# Nanobody swaps against a Flammeovirga HPt domain-containing protein

Target, an HPt domain-containing protein from Flammeovirga: MLTDVDFDGLYDIADGDEEFLFSILLVIEKNLKEYPSEMTALLNNNAILEFGKKAHKLKSSTAYLGHQELEELLIFMEDALNHEKTELEEKLKQLTMLSEAVLVNIHKKIEELS

Starting nanobody, numbered sequentially along the chain: QVQLVESGGGLVQAGGSLRLSCAASGFTNIVYAMGWYRQAPGKQRELVAAISILGTTTYADFVKGRFTISRGNAKNTVYLQMNSLSVEDTAVYYCATEEVDPESLSLIEYWGQGTQVTVSS

This is the structural model for those sequences.
């Protein structure tokens, strides 16, 4: 399934600067690798407000990927105060799996530009 | 906390050389570019040289092959080798970096305090 990463938005931000695009992709890669683990720790410590803030931050950078499924998960989780912990745990498992799939596409693009 | 510390400035006779160093610390995000700017009294600050994340270098026209920018691998350090200096090169030289904001994906600029370069005739 390739619903999927659409790099057009990132090309627009970079305004044709492929080295800037490369830098942006490295940031998105780092966020997708780190944020799900950080969010898991926050949820396990019942830091629900900080969990929602972290989801918002990840959504902000990944919104440029045009990935509807990822964005819908992050919208749900940024509204964490209005959901049960068990719901957030289920969404977080989905986020972890989806982040790994999106990272494959990001890694390919980074390799093309390096 | 990001800190940029310049060193290597000083007084030198025309025709001489200096090597500037900038030690950068505290970055937690991707650094897109590092470089050097200068400002002489009564003038606007101007780019001298920059080096990108992929190693591409850019030099101002007034450099005319006299300066070389480089970066230390595995160390957040950037250097400016300045040869064939003239009195017109007298200025405060600033290290500058551009970090990618992890949330907005825009660039954040950081500046050092500057190091004085004075070229005497």
């Amino acid at each position: 399934m390739l619903t999927d990463v659409d790099f057009d938005g990132l090309y627009d931000i970079a305004d044709g600067d492929e080295e800037f695009l490369f830098s942006i992709l490295l940031v998105i890669e780092k966020n997708l690798k780190e944020y799900p683990s950080e969010m898991t720790a926050l949820l396990n410590n019942n830091a629900i407000l900080e969990f929602g803030k972290k989801a918002h931050k990840l959504k902000s950078s990944t919104a440029y990927l045009g990935h509807q499924e990822l964005e819908e998960l992050l919208i749900f989780m940024e509204d964490a105060l209005n959901h049960e912990k068990t719901e957030l745990e289920e969404k977080l498992k989905q986020l972890t799996m989806l982040s790994e799939a999106v990272l494959v596409n990001i890694h390919k693009k980074i390799e093309e530009l390096s | 906390q990001v800190q940029l510390v310049e060193s290597g400035g000083g007084l030198v006779q025309a025709g001489g050389s200096l090597r500037l160093s900038c030690a950068a610390s505290g970055f937690t995000n991707i650094v897109y570019a590092m470089g050097w700017y200068r400002q002489a009294p009564g003038k606007q600050r101007e780019l001298v040289a920059a080096i990108s994340i992929l190693g591409t270098t850019t030099y101002a026209d007034f450099v005319k092959g006299r300066f070389t920018i480089s970066r230390g691998n595995a160390k957040n350090t950037v250097y400016l080798q300045m040869n064939s200096l003239s009195v017109e090169d007298t200025a405060v030289y600033y290290c500058a970096t551009e970090e990618v904001d992890p949330e907005s994906l825009s660039l954040i600029e950081y500046w050092g305090q500057g190091t004085q370069v004075t070229v005497s005739s």

All structures and binding outcomes here were computed, not measured.

1. Under I30L+S104D+L105I, predicted affinity fell far below that of the starting nanobody, which remained the template, the best design so far. Ile30 in CDR1 had rested on the target's Ser23, Leu26 and Val27. In CDR3, Leu105 had nestled among target Ile24, Val27, Ser61 and Tyr64, the last also grazed by the binder's Ser104. No reliable pose emerged, so altered branching and added charge both remained suspects.

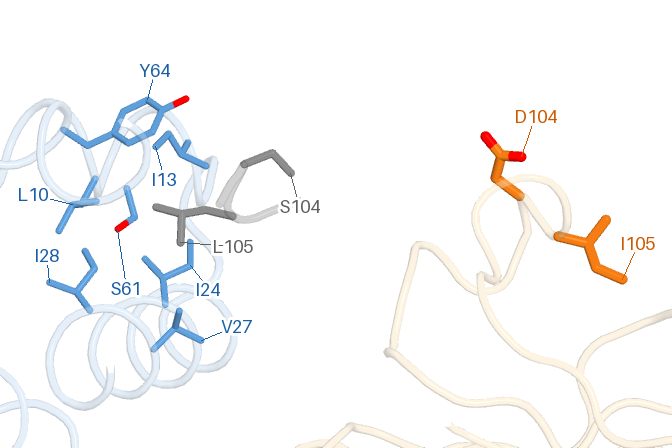
L105I+S104D overlaid on the template's pose near target Ile24, Val27, Ser61 and Tyr64, with old side chains gray, new ones orange and target residues blue. These views use one predicted model apiece and draw its polar contacts as dashes; the text counts only contacts that most of the models share.

2. S106G, compared with the template, was predicted to preserve affinity. Neither serine nor glycine at this CDR3 position made lasting contact with the target, suggesting a dispensable side chain. The swap was not kept.

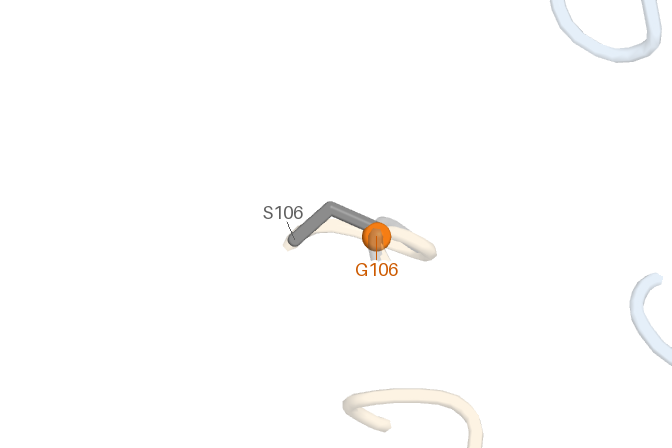
S106G, with no target residue close enough to draw.

3. Owing to I30Q+T56Y+E103R, the modelled complex weakened greatly. Ile30's largely nonpolar contact was handed to an amide, and Thr56 in CDR2, hydrogen-bonded to target Glu19, became a bulky ring. Glu103 in CDR3 had lain against target Lys57, which might repel arginine. The design could not be placed convincingly and was dropped.

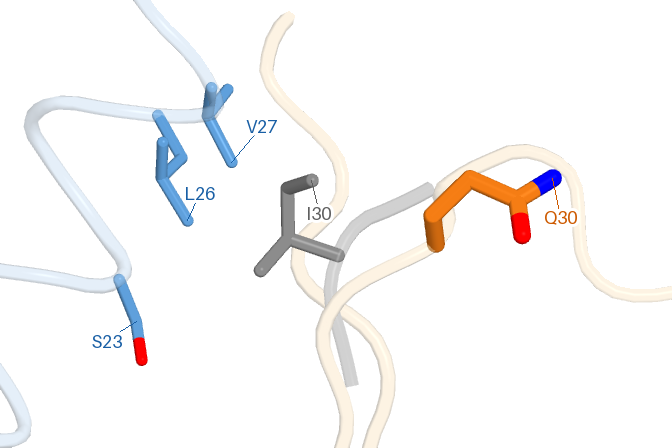
I30Q overlaid on the template's pose beside target Ser23, Leu26 and Val27.

4. With T56R+L105S, expected affinity dropped steeply, and the template stood. Serine probably could not fill Leu105's place between target Ile24 and Tyr64, but Thr56, a partner of target Glu19, was replaced too. No dependable pose was found.

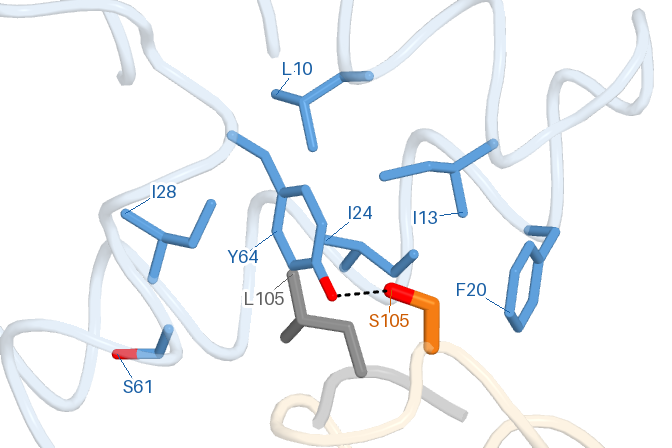
L105S among target Ile13, Ile24, Ser61 and Tyr64.

5. T28D+V100L+E103T was predicted to reduce affinity severely and was set aside. Thr28 in CDR1 had only brushed target Lys30, while Val100 and Glu103 in CDR3 had touched target Val27 and Lys57, respectively. Leucine may have crowded the interface, or the glutamate may have been missed, but the binding geometry was too uncertain to tell.

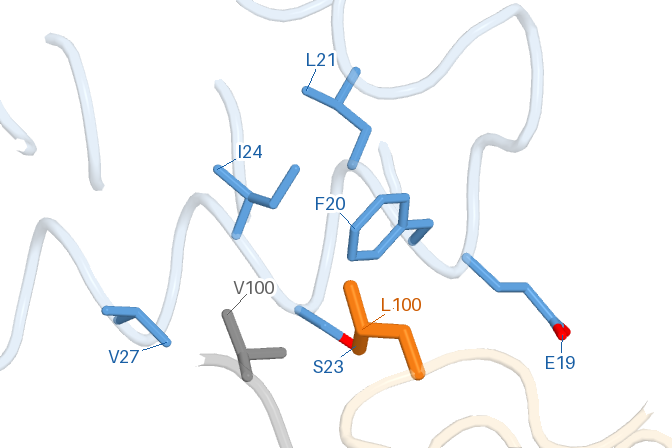
V100L overlaid on the template's pose near target Phe20, Ser23, Ile24 and Val27.

6. Through I30M+S52H+L105M, the computed complex weakened, leaving the template unchanged. Met30 kept target Leu26 and Val27 but lost Ser23, and Met105 traded target Val27 for Ile28. In CDR2, His52 merely leaned on target Glu19, where serine had made a hydrogen bond. Elsewhere, Ile53 gained a backbone hydrogen bond to that glutamate, while Pro102 lost one to target Asn31. Together the swaps seemed to shift the fit along the interface.

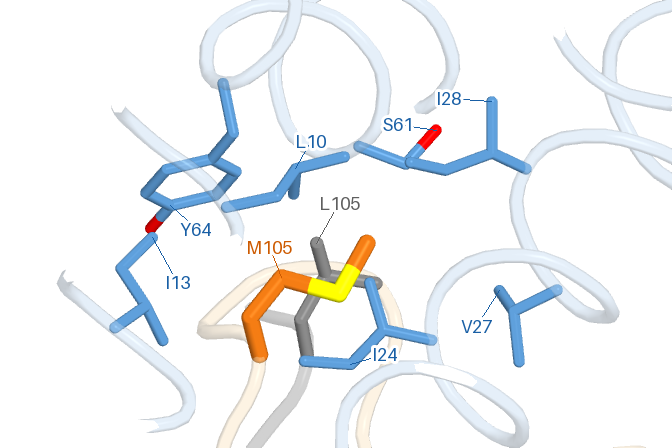
L105M among target Ile24, Val27, Ile28, Ser61 and Tyr64.

7. Under E103L+L105M+L107F, predicted affinity moved sharply downward, and the design was discarded. The nanobody adopted a different pose. Position 103 left target Lys57 for Phe20, while position 107 left that ring for target His56, Lys59 and Ser60. Met105 retained leucine's partners and added target Ile28 and a backbone hydrogen bond to Ser60. The more hydrophobic CDR3 apparently settled into a poorer arrangement.

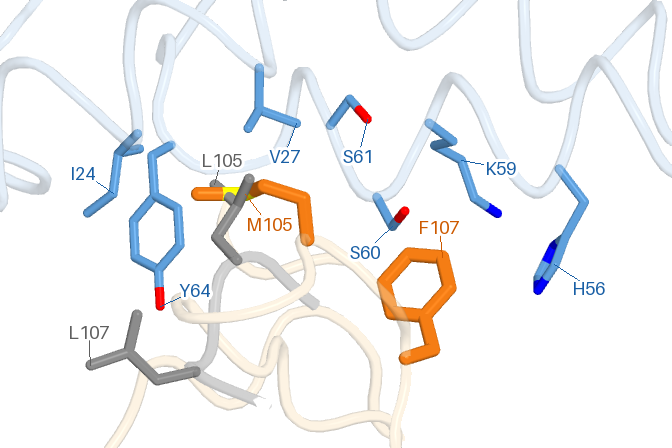
L105M+L107F with target Ile24, His56, Lys59, Ser60 and Tyr64.

8. A33L alone was predicted to reduce affinity far below the template's and was not retained. Ala33 in CDR1 had no persistent target contact, and the design gave no trustworthy pose, so contacts did not explain the loss. Perhaps the larger side chain disturbed the packing beneath the loops.

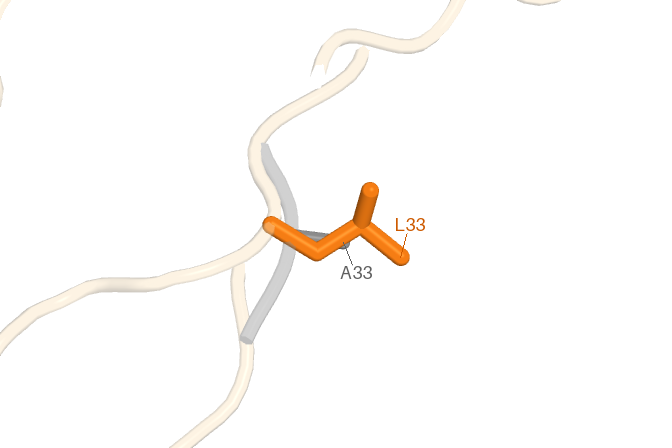
A33L overlaid on the template's pose, with no target residue near enough to draw.

9. Owing to Y32F+T56S, the modelled complex strengthened, and this design became the template. Phe32 in CDR1 kept the ring's contacts with target Glu19, Phe20 and Ser23 but gave up tyrosine's hydrogen bond to target Asp17. Ser56 only grazed target Glu19, to which threonine had been hydrogen-bonded. Those bonds may scarcely have repaid the cost of displacing water, though neither swap could be credited alone.

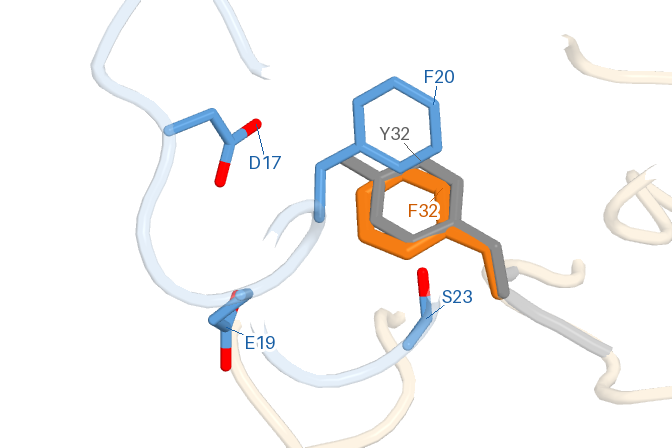
Y32F beside target Asp17, Glu19, Phe20 and Ser23.

10. With L54N+S56R+E103Y, expected affinity fell far below the new template's, and none of the swaps survived. Leu54 in CDR2 had covered target Glu19 and Phe22, with the binder's Ser56 at the fringe, and Glu103 had formed a salt bridge to target Lys57. Removing both a nonpolar contact and a charge pair was plausibly costly, although no credible pose was available to check.

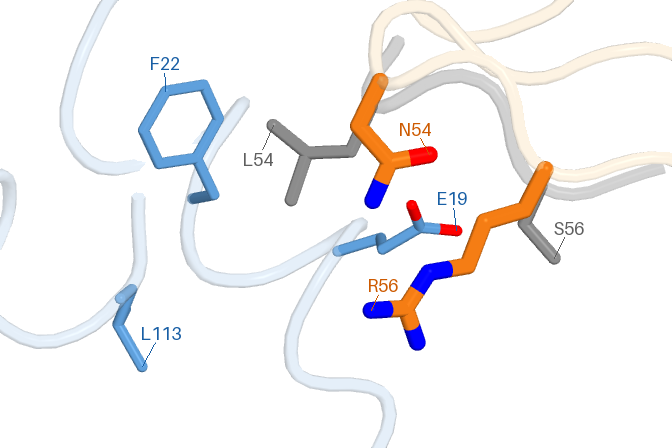
L54N+S56R overlaid on the template's pose near target Glu19, Phe22 and Leu113.

11. I30V was predicted to leave affinity about where it was. Valine still reached target Ser23, Leu26 and Val27, suggesting that a smaller beta-branched side chain sufficed. The template kept Ile30.

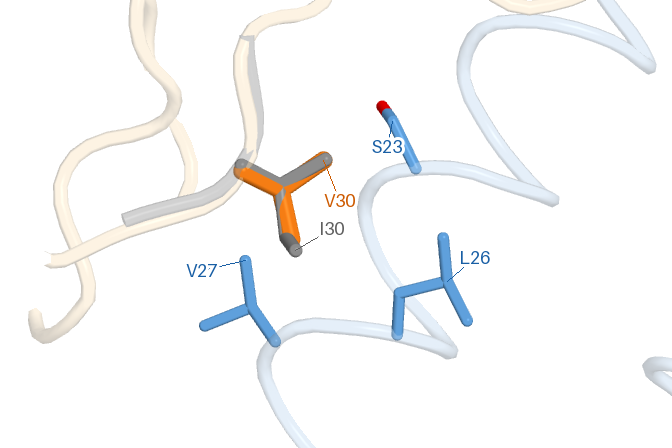
I30V against target Ser23, Leu26 and Val27.

12. Through P102K, the computed complex weakened drastically, so proline stayed. This CDR3 residue had made a backbone hydrogen bond to target Asn31, whereas the lysine design found no well-defined pose. A positive charge may have been unwelcome near the target's Lys30 and Lys57.

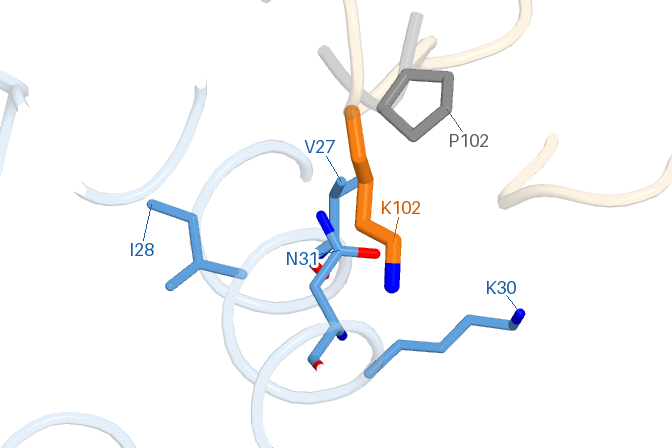
P102K overlaid on the template's pose near target Val27, Ile28, Lys30 and Asn31.

13. Under S52K, predicted affinity moved upward, and the swap entered the template. Serine's hydrogen bond to target Glu19 gave way to a lysine that lay along Glu19 and formed a salt bridge with target Asp17. The same glutamate also gained packing from the binder's Ile53 and a backbone hydrogen bond from Leu54. Lysine's reach and charge likely suited this acidic patch.

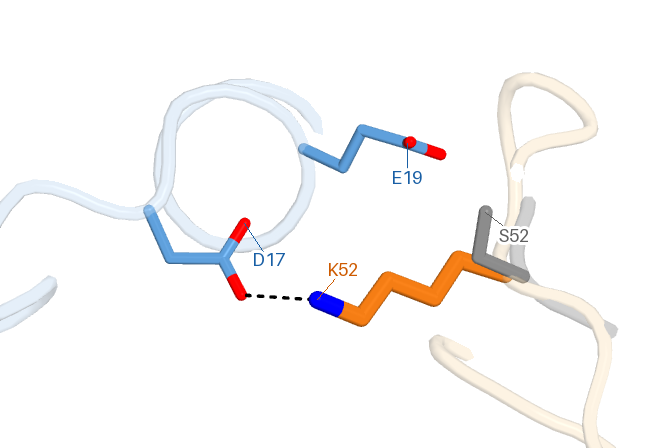
S52K beside target Asp17 and Glu19.

14. V31L+M34D+P102E, compared with the template, was predicted to enhance affinity, and all three swaps were carried forward. Glu102 kept the backbone hydrogen bond to target Asn31, adding a hydrogen bond to target Tyr35 and a salt bridge to Lys57. In CDR1, Leu31 made a backbone hydrogen bond to target Ser23 where valine had lacked a steady partner, while neither Met34 nor Asp34 had one. Phe32 exchanged target Ser23 for Asp17, and Val100 picked up target Phe20 and Ser23. The contrast with P102K suggested that charge mattered more there than proline's rigidity, but P102E was never tested alone.

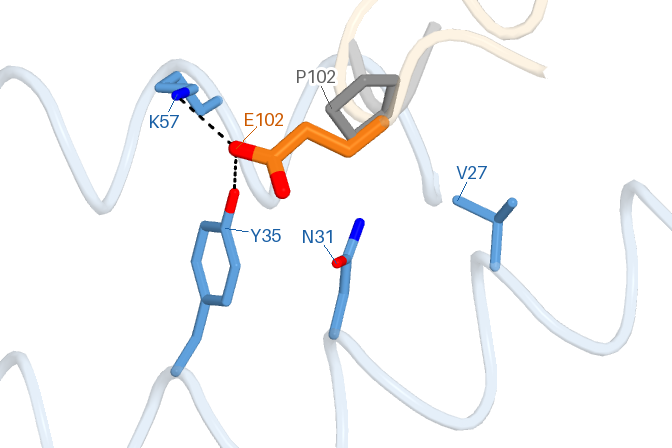
P102E with target Val27, Asn31, Tyr35 and Lys57.

15. Owing to F32R+I53R+L54R, the modelled complex became far weaker, and the template held. Phe32 had packed against target Asp17, Glu19 and Phe20, and Ile53 and Leu54 against target Glu19 and Phe22. The design had no convincing pose. Despite the nearby acids, clustered arginines were probably poor substitutes for hydrophobic side chains against those target rings.

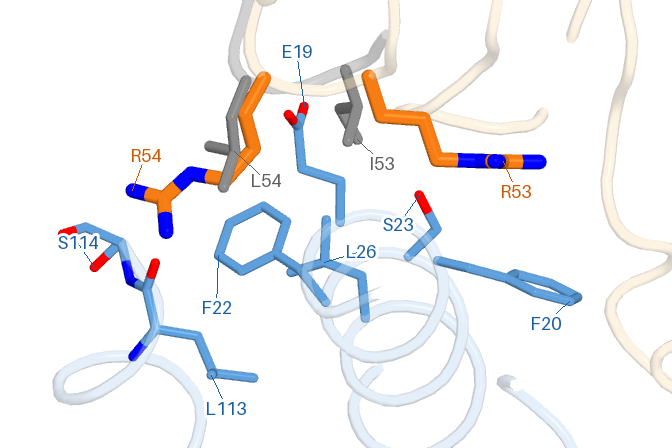
I53R+L54R overlaid on the template's pose near target Glu19, Phe20 and Phe22.

16. Under E103L, predicted affinity fell steeply, and glutamate was retained. Leucine still touched target Lys57 but lost the backbone-to-backbone hydrogen bond with target Ser61. The backbone bonds from Leu31 to target Ser23 and from Glu102 to target Asn31 also vanished, as did Phe32's contact with target Asp17. The acid may therefore have helped seat the whole nanobody.

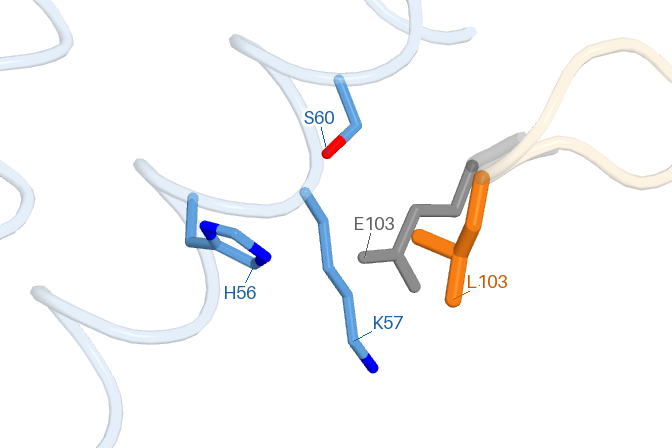
E103L beside target His56, Lys57 and Ser60.

The best design overall was design 14, carrying V31L+Y32F+M34D+S52K+T56S+P102E. It had a confidently modelled interface and was predicted to bind far better than the starting nanobody.

Its sequence: QVQLVESGGGLVQAGGSLRLSCAASGFTNILFADGWYRQAPGKQRELVAAIKILGSTTYADFVKGRFTISRGNAKNTVYLQMNSLSVEDTAVYYCATEEVDEESLSLIEYWGQGTQVTVSS

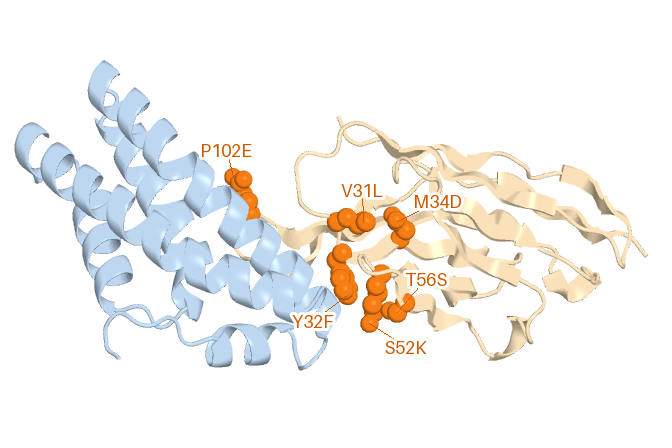
The whole final complex, with the target pale blue, the binder pale orange and side chains that differ from the start as orange spheres.

Against this target, the predictions favored a hydrophobic center flanked by matched charges. Leu105 sat among target Ile13, Ile24, Val27 and Tyr64, supported by Val100 and by isoleucine or valine at binder position 30. Phe32 and Leu107 covered target Phe20, while Ile53 and Leu54 covered target Phe22. On one flank, target Asp17 and Glu19 were best met by lysine at binder position 52, with the small Ser56 hydrogen-bonding to that glutamate in the final model. On the other, the favored design offered Glu102 and Glu103 to target Lys57, with backbone hydrogen bonds to target Asn31 and Ser61.

The clearest things to avoid in the binder, each predicted to be costly on its own, were leucine at 33, lysine at 102 and leucine at 103. Replacing Leu105 or putting polar or charged residues at 30, 32, 53 or 54 was also disfavored, though only ever tested alongside other swaps.